Substitutions in a minibinder against a ryegrass pentatricopeptide repeat protein

The binder covered a mostly helical surface of the pentatricopeptide repeat-containing protein At5g10690-like isoform X2 from Lolium perenne, where aliphatic and aromatic side chains lay among scattered charges. The binder had 79 residues, forming two helices joined by a loop. Every structure and every change in binding described here was computed, and none was measured.

Target sequence: MRRANALVAHFRQVLYEGQSVLLYNLLMKGYIKSNFPLGALTVKDEILRQGLKPDRLTYNTIIFACVKSEEIEKAFQFLKDMKEEAKRDGNPELLPDAVTYTTLLKLLKHVAGFRK

Starting binder: MKKEEIEKKIDKLVDELEKIKKKLEKLMKKIKKALKIDDDHISPEEARRLRSEIEMFFRLLREAKRLLDELEKLIEEAN

Folding the sequences together gives this model.
Amino acid sequence: MRRANALVAHFRQVLYEGQSVLLYNLLMKGYIKSNFPLGALTVKDEILRQGLKPDRLTYNTIIFACVKSEEIEKAFQFLKDMKEEAKRDGNPELLPDAVTYTTLLKLLKHVAGFRK
Amino acid sequence: MKKEEIEKKIDKLVDELEKIKKKLEKLMKKIKKALKIDDDHISPEEARRLRSEIEMFFRLLREAKRLLDELEKLIEEAN
């Protein structure tokens, strides 16, 4: 019984609690690294399905995935989403930051047709 | 169901979840190692392997979730 309760506590931390969003954010970065940035979108859907709340790192990572995929409209929709969620939840830590806007700037440079 | 049968099922699920925990730890080490590779160039083989490792990680997480739900029910029945 003690082993069973210890495993329950461990997996609840991994799947549903304080370490789960960090874990999912790492896996999103992995999908981007594997040249499958659209996989990061499926991870965000899983975070929401589990009843977890995306944090700023989640949004910044998925916006970066949209930049890598040239999904301009999705990138700006996620920017809007994080602002609206910050207001709804009263959570200023979810507001866009310098990383958010720097990531979007990279998209604007790419769309403007800079040859490299 | 007899309490002895419930406890045997609990022990089996605990063993399965411990195996999954070990596999997840090994995969996470591999994924973290791949994340340290320079972003400039990851080889196509390295990228395919990383994607496969992430997909296996998610499969194991889903299996763990299913087994965990069953384990929690059995613990409640044993009490």

Each round altered the parent, meaning the best design up to that point, and was compared with it. Substitutions always refer to the binder.

Round 1 made L24A in the first helix, and predicted binding became much weaker. The leucine had rested against target F11, and with alanine the binder could not be placed reliably. A methyl group was probably too short to cover the aromatic ring.

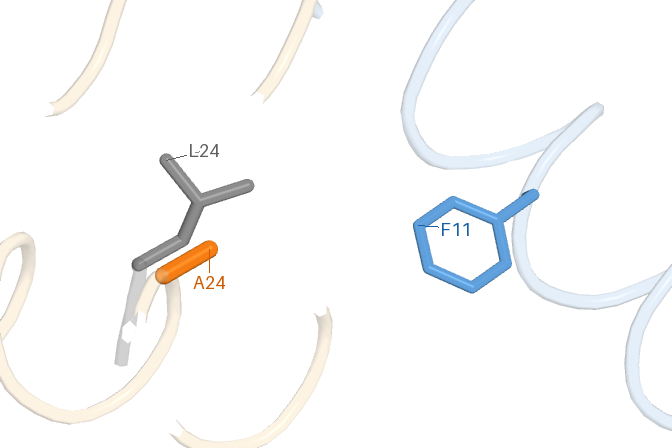
L24A near target F11, with the old side chain in gray, the new one in orange and target residues in blue. Each close-up shows one of several predicted models, with close polar atoms joined by dashes; the description keeps to bonds found in a majority of the models.

In round 2, L24N/L35M/D69E/A78E weakened predicted binding. The polar N24 lost steady contact with target F11. M35 retained target L26 but gave up the leucine's contacts with K29 and K33. Positions 69 and 78 were peripheral before and after, making the other two likelier causes.

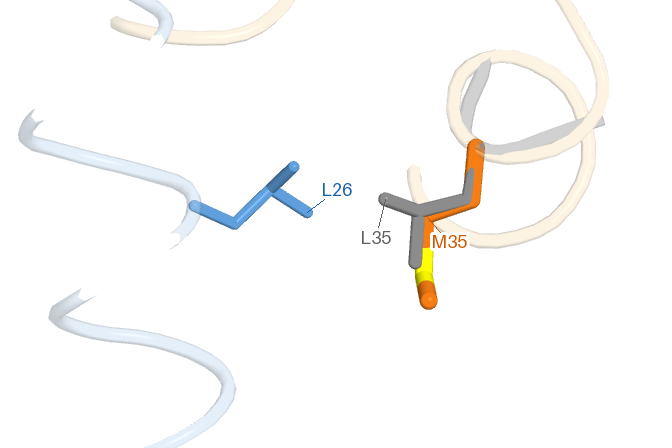
L35M beside target L26, with the old binder laid onto the new pose.

Round 3 tried I42M in the loop, and predicted binding was weaker. Methionine lay against target K33 just as isoleucine had, but binder L24 left target F11, and binder L35 lost its backbone hydrogen bond to K33. The more flexible side chain may have altered how the binder sat.

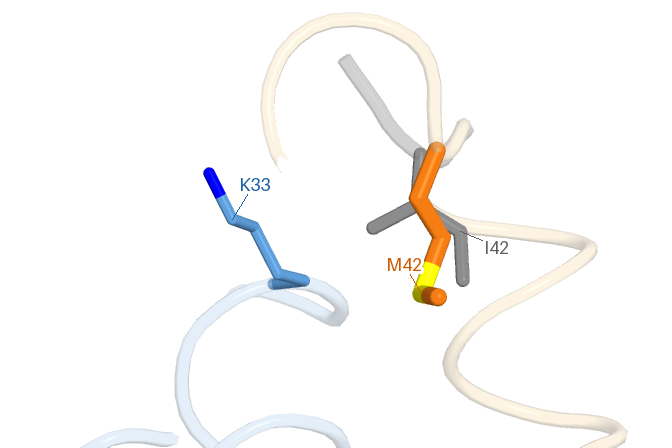
I42M beside target K33, with the old binder laid onto the new pose.

With D38N in round 4, predicted binding was essentially unchanged. Both versions of this loop residue only grazed target K33, so the charge seemed to matter little. The parent was kept.

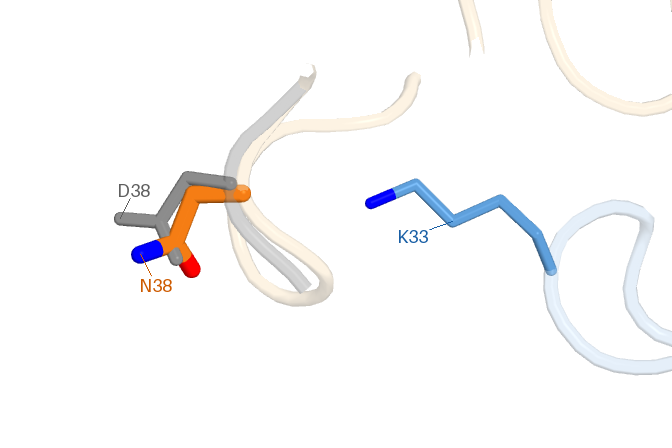
D38N near target K33.

Round 5 introduced L35D, giving far weaker predicted binding. Near the end of the first helix, leucine had touched target L26, K29 and K33, whereas aspartate reached only L26. A short carboxylate is a poor partner for a leucine, and the separation of binder L24 from target F11 suggested that the disturbance spread.

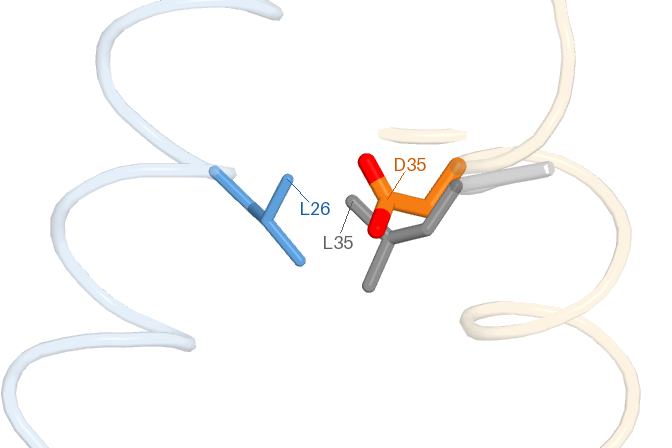
L35D beside target L26, with the old binder laid onto the new pose.

Round 6 changed the second helix with F58Q/K65L/L68T/I75F, and predicted binding was stronger. Q58 exchanged the phenylalanine's broad packing for hydrogen bonds to target Y31 and T42. L65 lost a hydrogen bond to target Y16 but offered L15 a nonpolar partner. T68 touched target V8 and R12 instead of V8 and F11, and the larger F75 reached target A4 and V8 as well as M1. Binder D69 also gained a salt bridge to target R12. No single substitution could be credited, and all four passed into the new parent.

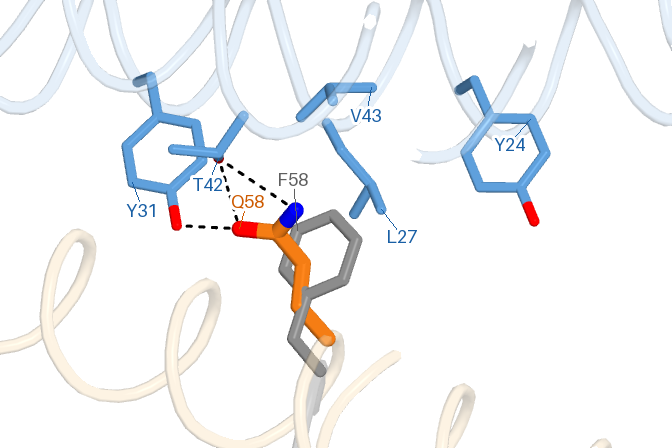
F58Q among target Y24, L27, Y31, T42 and V43.

A47L, in round 7, strengthened predicted binding. Early in the second helix, alanine had touched target S34, whereas leucine reached G30 and Y31. Glycine leaves room on a helix surface, and the leucine plausibly filled it. The pose also shifted: binder I20 met target F11, and binder M28 met Q19 and L23, while binder L35 and D39 lost their bonds to target K33. The gain may therefore have come partly from reseating the whole binder. This design became the parent.

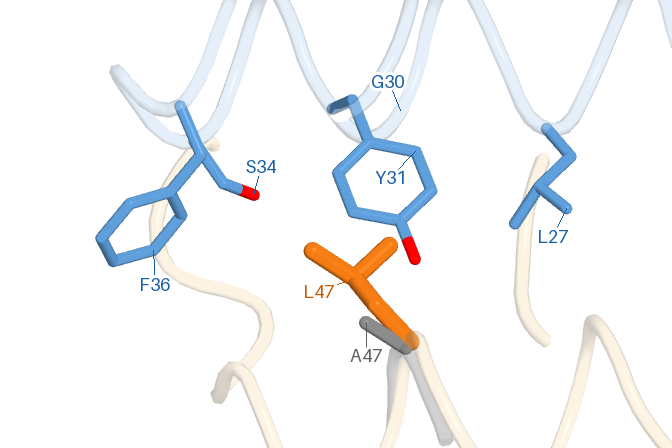
A47L with target L27, G30, Y31, S34 and F36, the old binder laid onto the new pose.

Round 8 combined E18Y/E25D/P44I/A64G, and predicted binding was much weaker. Y18 and I44 kept their predecessors' partners, target L7 and F36, and D25 gained a hydrogen bond to target Y16. G64, however, nearly lost target F11. Glycine removes a methyl group and tends to destabilize helices, so it was a plausible, though unproven, cause.

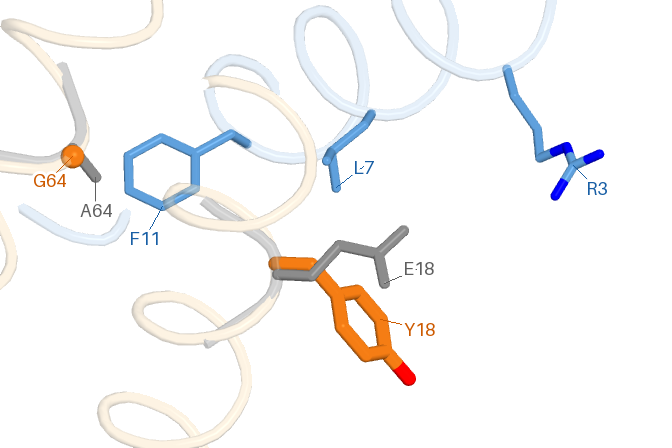
E18Y and A64G with target R3, L7 and F11.

Far weaker predicted binding followed L47Y/R48E/F57I/L61W in round 9. Y47 added hydrogen bonds to target S34 and the backbone of G30, and position 48 stayed marginal. But I57 gave up most of the ring's packing against target V14, Q19, S20 and L23, and the bulky W61 faced target Y16 and E17 instead of V14. The new bonds apparently could not make up for the rearranged middle of the interface.

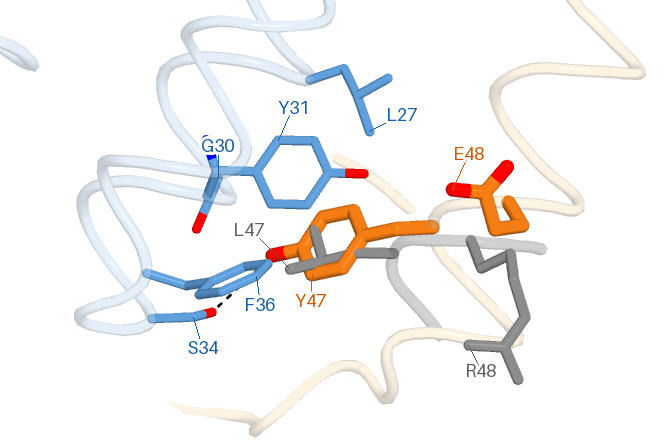
L47Y and R48E with target L27, G30, Y31, S34 and F36.

For L24M/L35D/I42M/F57Y in round 10, predicted binding was weaker. M24 still covered target F11, and M42 gained contacts with target G30 and K33. D35 lost target L27, and Y57 lost V14 and S20. Since L35D and I42M had each been unfavorable alone in the earlier pose, the loss could not be pinned on the added hydroxyl.

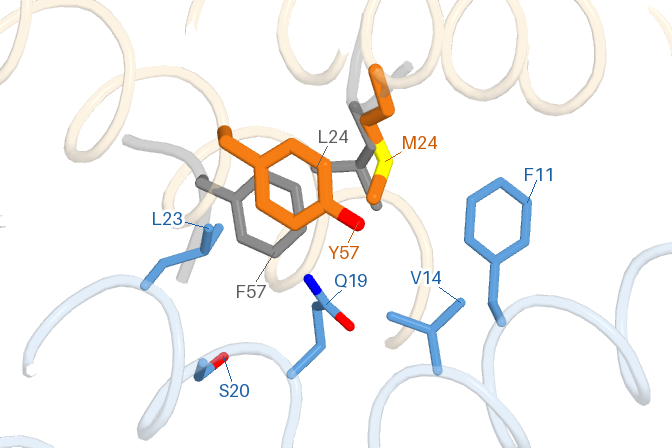
F57Y and L24M with target F11, V14, Q19, S20 and L23.

Round 11 tested L24F/I42F/E55F/L71A, which made predicted binding much weaker. In the parent, L24 met target F11, the backbone of I42 bonded to target S34, E55 sat close to the like-charged target E46, and L71 covered target A4. The variant had no dependable pose, so any benefit from removing the repulsion was hidden. Three new rings may have crowded the interface.

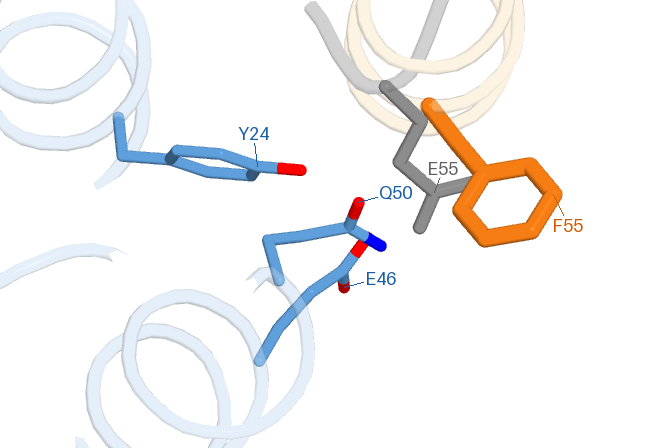
E55F near target Y24, E46 and Q50.

In round 12, E18G/I20K/T68A/F75I gave weaker predicted binding. G18 almost lost target L7, K20 no longer held target F11, and A68 kept F11 but lost V8. I75 still covered target M1 and A4 and added N5. Thinner nonpolar coverage around L7, V8 and F11 was a reasonable explanation.

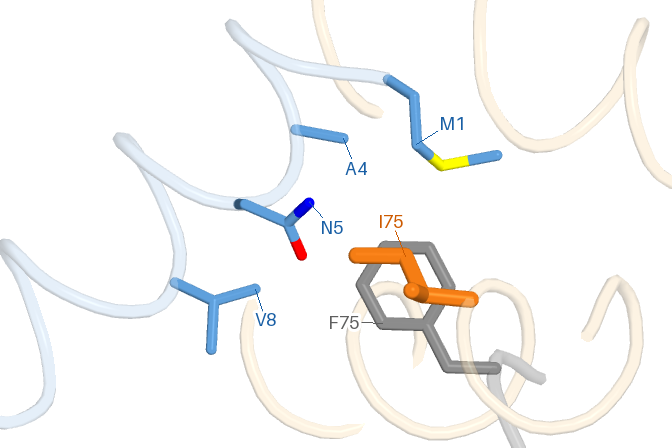
F75I with target M1, A4, N5 and V8.

Round 13 brought E18N/L35Q/L65I/F75N, and predicted binding weakened sharply. N18 stayed on target L7, but Q35 lost target L27 and N75 scarcely reached M1. I65 kept only F11 of the leucine's target partners, F11, R12 and L15. Polar amides and a differently branched side chain seemed to fit these patches poorly.

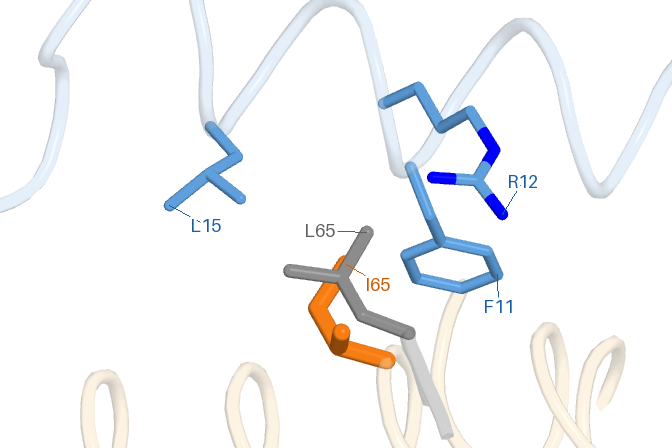
L65I with target F11, R12 and L15.

After E18D/K32E/D40N/R51Q in round 14, predicted binding was far weaker. In the second helix, R51 had hydrogen-bonded to the side chain and backbone of target T42 and formed a salt bridge with E46, despite the nearby target R49. The shorter, neutral Q51 retained only packing against target L27. D18 and N40 loosened their contacts with target L7 and K33, and position 32 remained marginal. Losing the arginine's bonds was the most evident cost, though it was not tested alone.

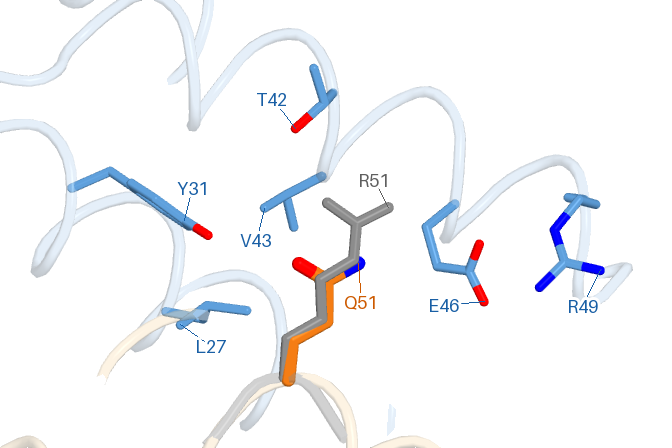
R51Q with target L27, Y31, T42, V43, E46 and R49.

Round 15, L17M/I54W/Q58N/L71F, produced much weaker predicted binding. No trustworthy pose remained. In the parent, L17 and L71 had covered target L7, F11 and A4, I54 had nestled among target L23, Y24 and L27, and Q58 had hydrogen-bonded to target S20. Tryptophan may have been too large for its site, and asparagine too short for that bond.

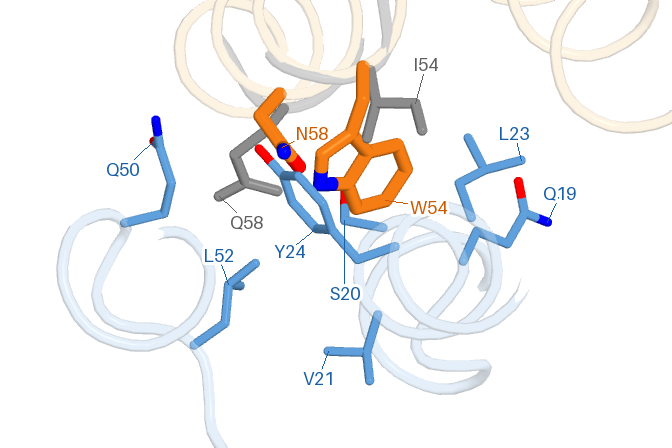
I54W and Q58N with target S20, L23, Y24, Q50 and L52, the variant laid onto the parent's pose.

With E25K/D40I/L47V/L65D in round 16, predicted binding again became far weaker. K25 and I40 had little or no target contact, and V47 still touched target G30 and Y31. D65 gained a salt bridge to target R12 but lost F11. Placing a charge beside target L15, at the expense of nonpolar packing, may have cost more than the bridge returned.

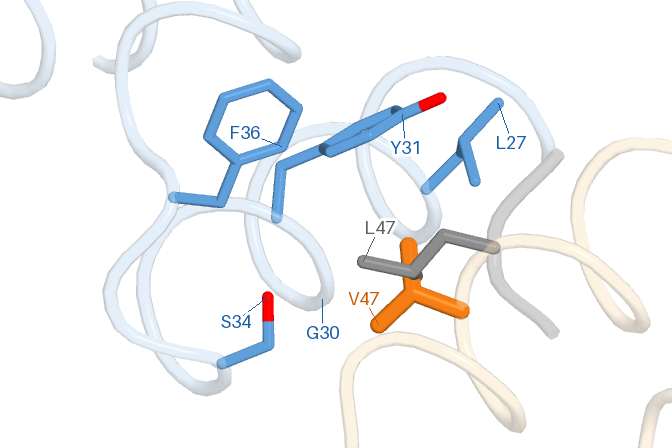
L47V with target L27, G30, Y31, S34 and F36.

Round 17 made E18I/I37F/I54W/L61Q, and the result was much weaker predicted binding. E18 and L61 had touched target L7 and V14, while I37 had only brushed K33. Both designs carrying W54 lacked a reliable pose, which hinted at crowding against target L23, Y24 and L27, although each had other changes.

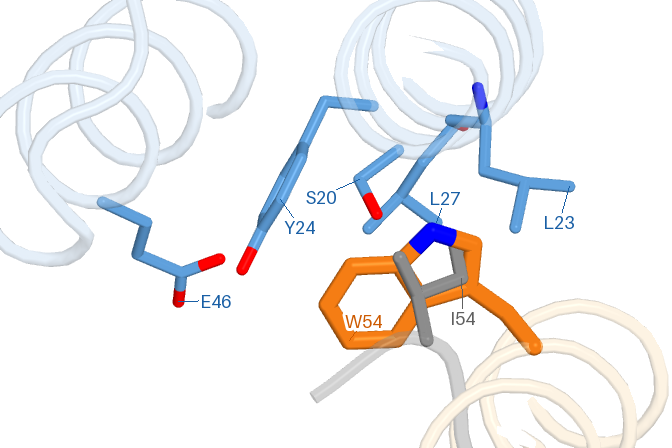
I54W among target S20, L23, Y24, L27 and E46.

M28Q/I31A/I42K/F57D greatly weakened predicted binding in round 18. Q28 lost target Q19, and A31 and D57 were left only grazing target L23. K42 preserved the backbone hydrogen bond to target S34, which needs no particular side chain. The set probably stripped too much nonpolar surface from around L23.

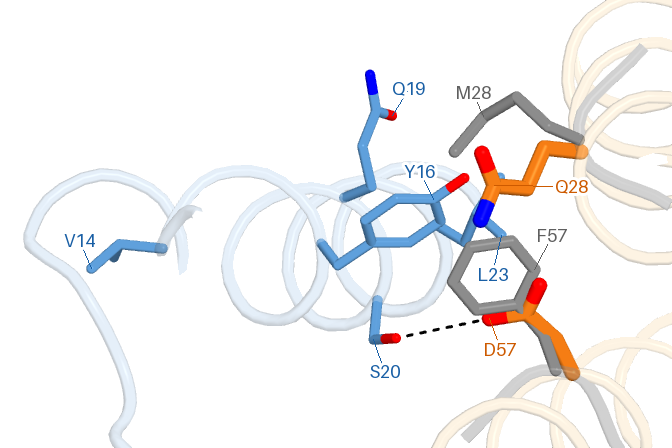
F57D and M28Q with target V14, Y16, Q19, S20 and L23.

In round 19, M28A made predicted binding weaker. This first-helix methionine had spanned target Q19 and L23, and alanine hardly reached L23. Binder F57 and Q58 also lost packing against target V14 and S20, suggesting that the long side chain helped seat its neighbors.

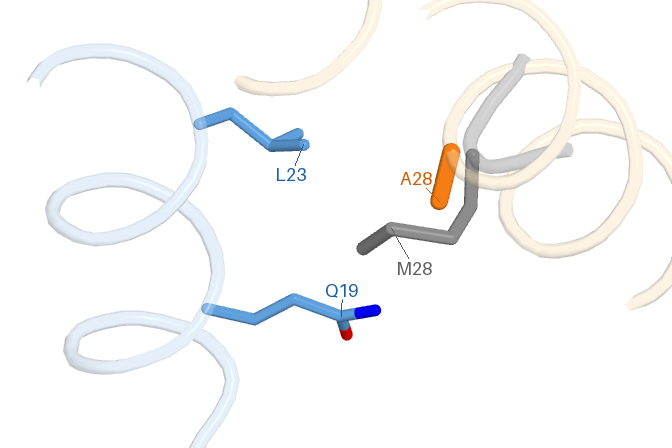
M28A near target Q19 and L23.

The best design was the one from round 7, carrying A47L/F58Q/K65L/L68T/I75F. Its predicted binding was far stronger than that of the starting binder, and its interface was modelled with confidence.

Final binder: MKKEEIEKKIDKLVDELEKIKKKLEKLMKKIKKALKIDDDHISPEELRRLRSEIEMFQRLLREALRLTDELEKLFEEAN

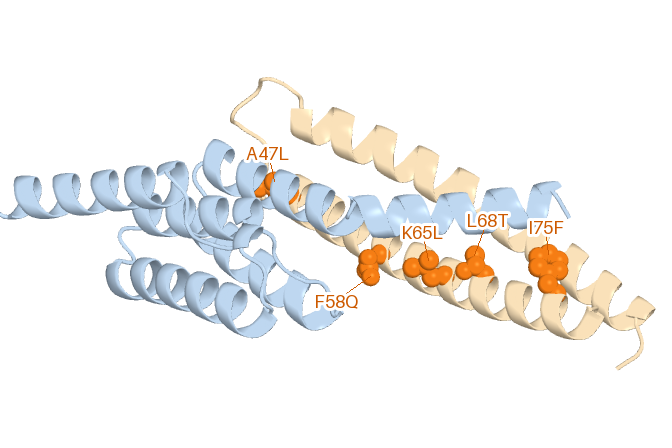
The final complex, with the target in pale blue, the binder in pale orange and side chains that differ from the start as orange spheres.

Overall, the predictions favored continuous nonpolar coverage of this target. Single substitutions gave the clearest guidance: leucine at binder position 47 over target G30 and Y31, a long side chain such as methionine at 28 against target L23, and, in the starting pose, leucines at 24 and 35 against target F11 and L26, with isoleucine rather than methionine at 42.

Grouped substitutions gave less certain support for the rest. They favored nonpolar binder residues at 17, 20, 64 and 65 around target F11, isoleucine at 54 and phenylalanine at 57 around target L23, and phenylalanine at 75 over target M1 and A4. Polar side chains suited places where they had partners: binder R51 with target T42 and E46, binder Q58 with target S20, and binder D69 and E72 with target R12. The predictions argued against shrinking the nonpolar anchors, putting charges on them, adding tryptophan in the middle of the interface, or giving up packing for a new hydrogen bond or salt bridge.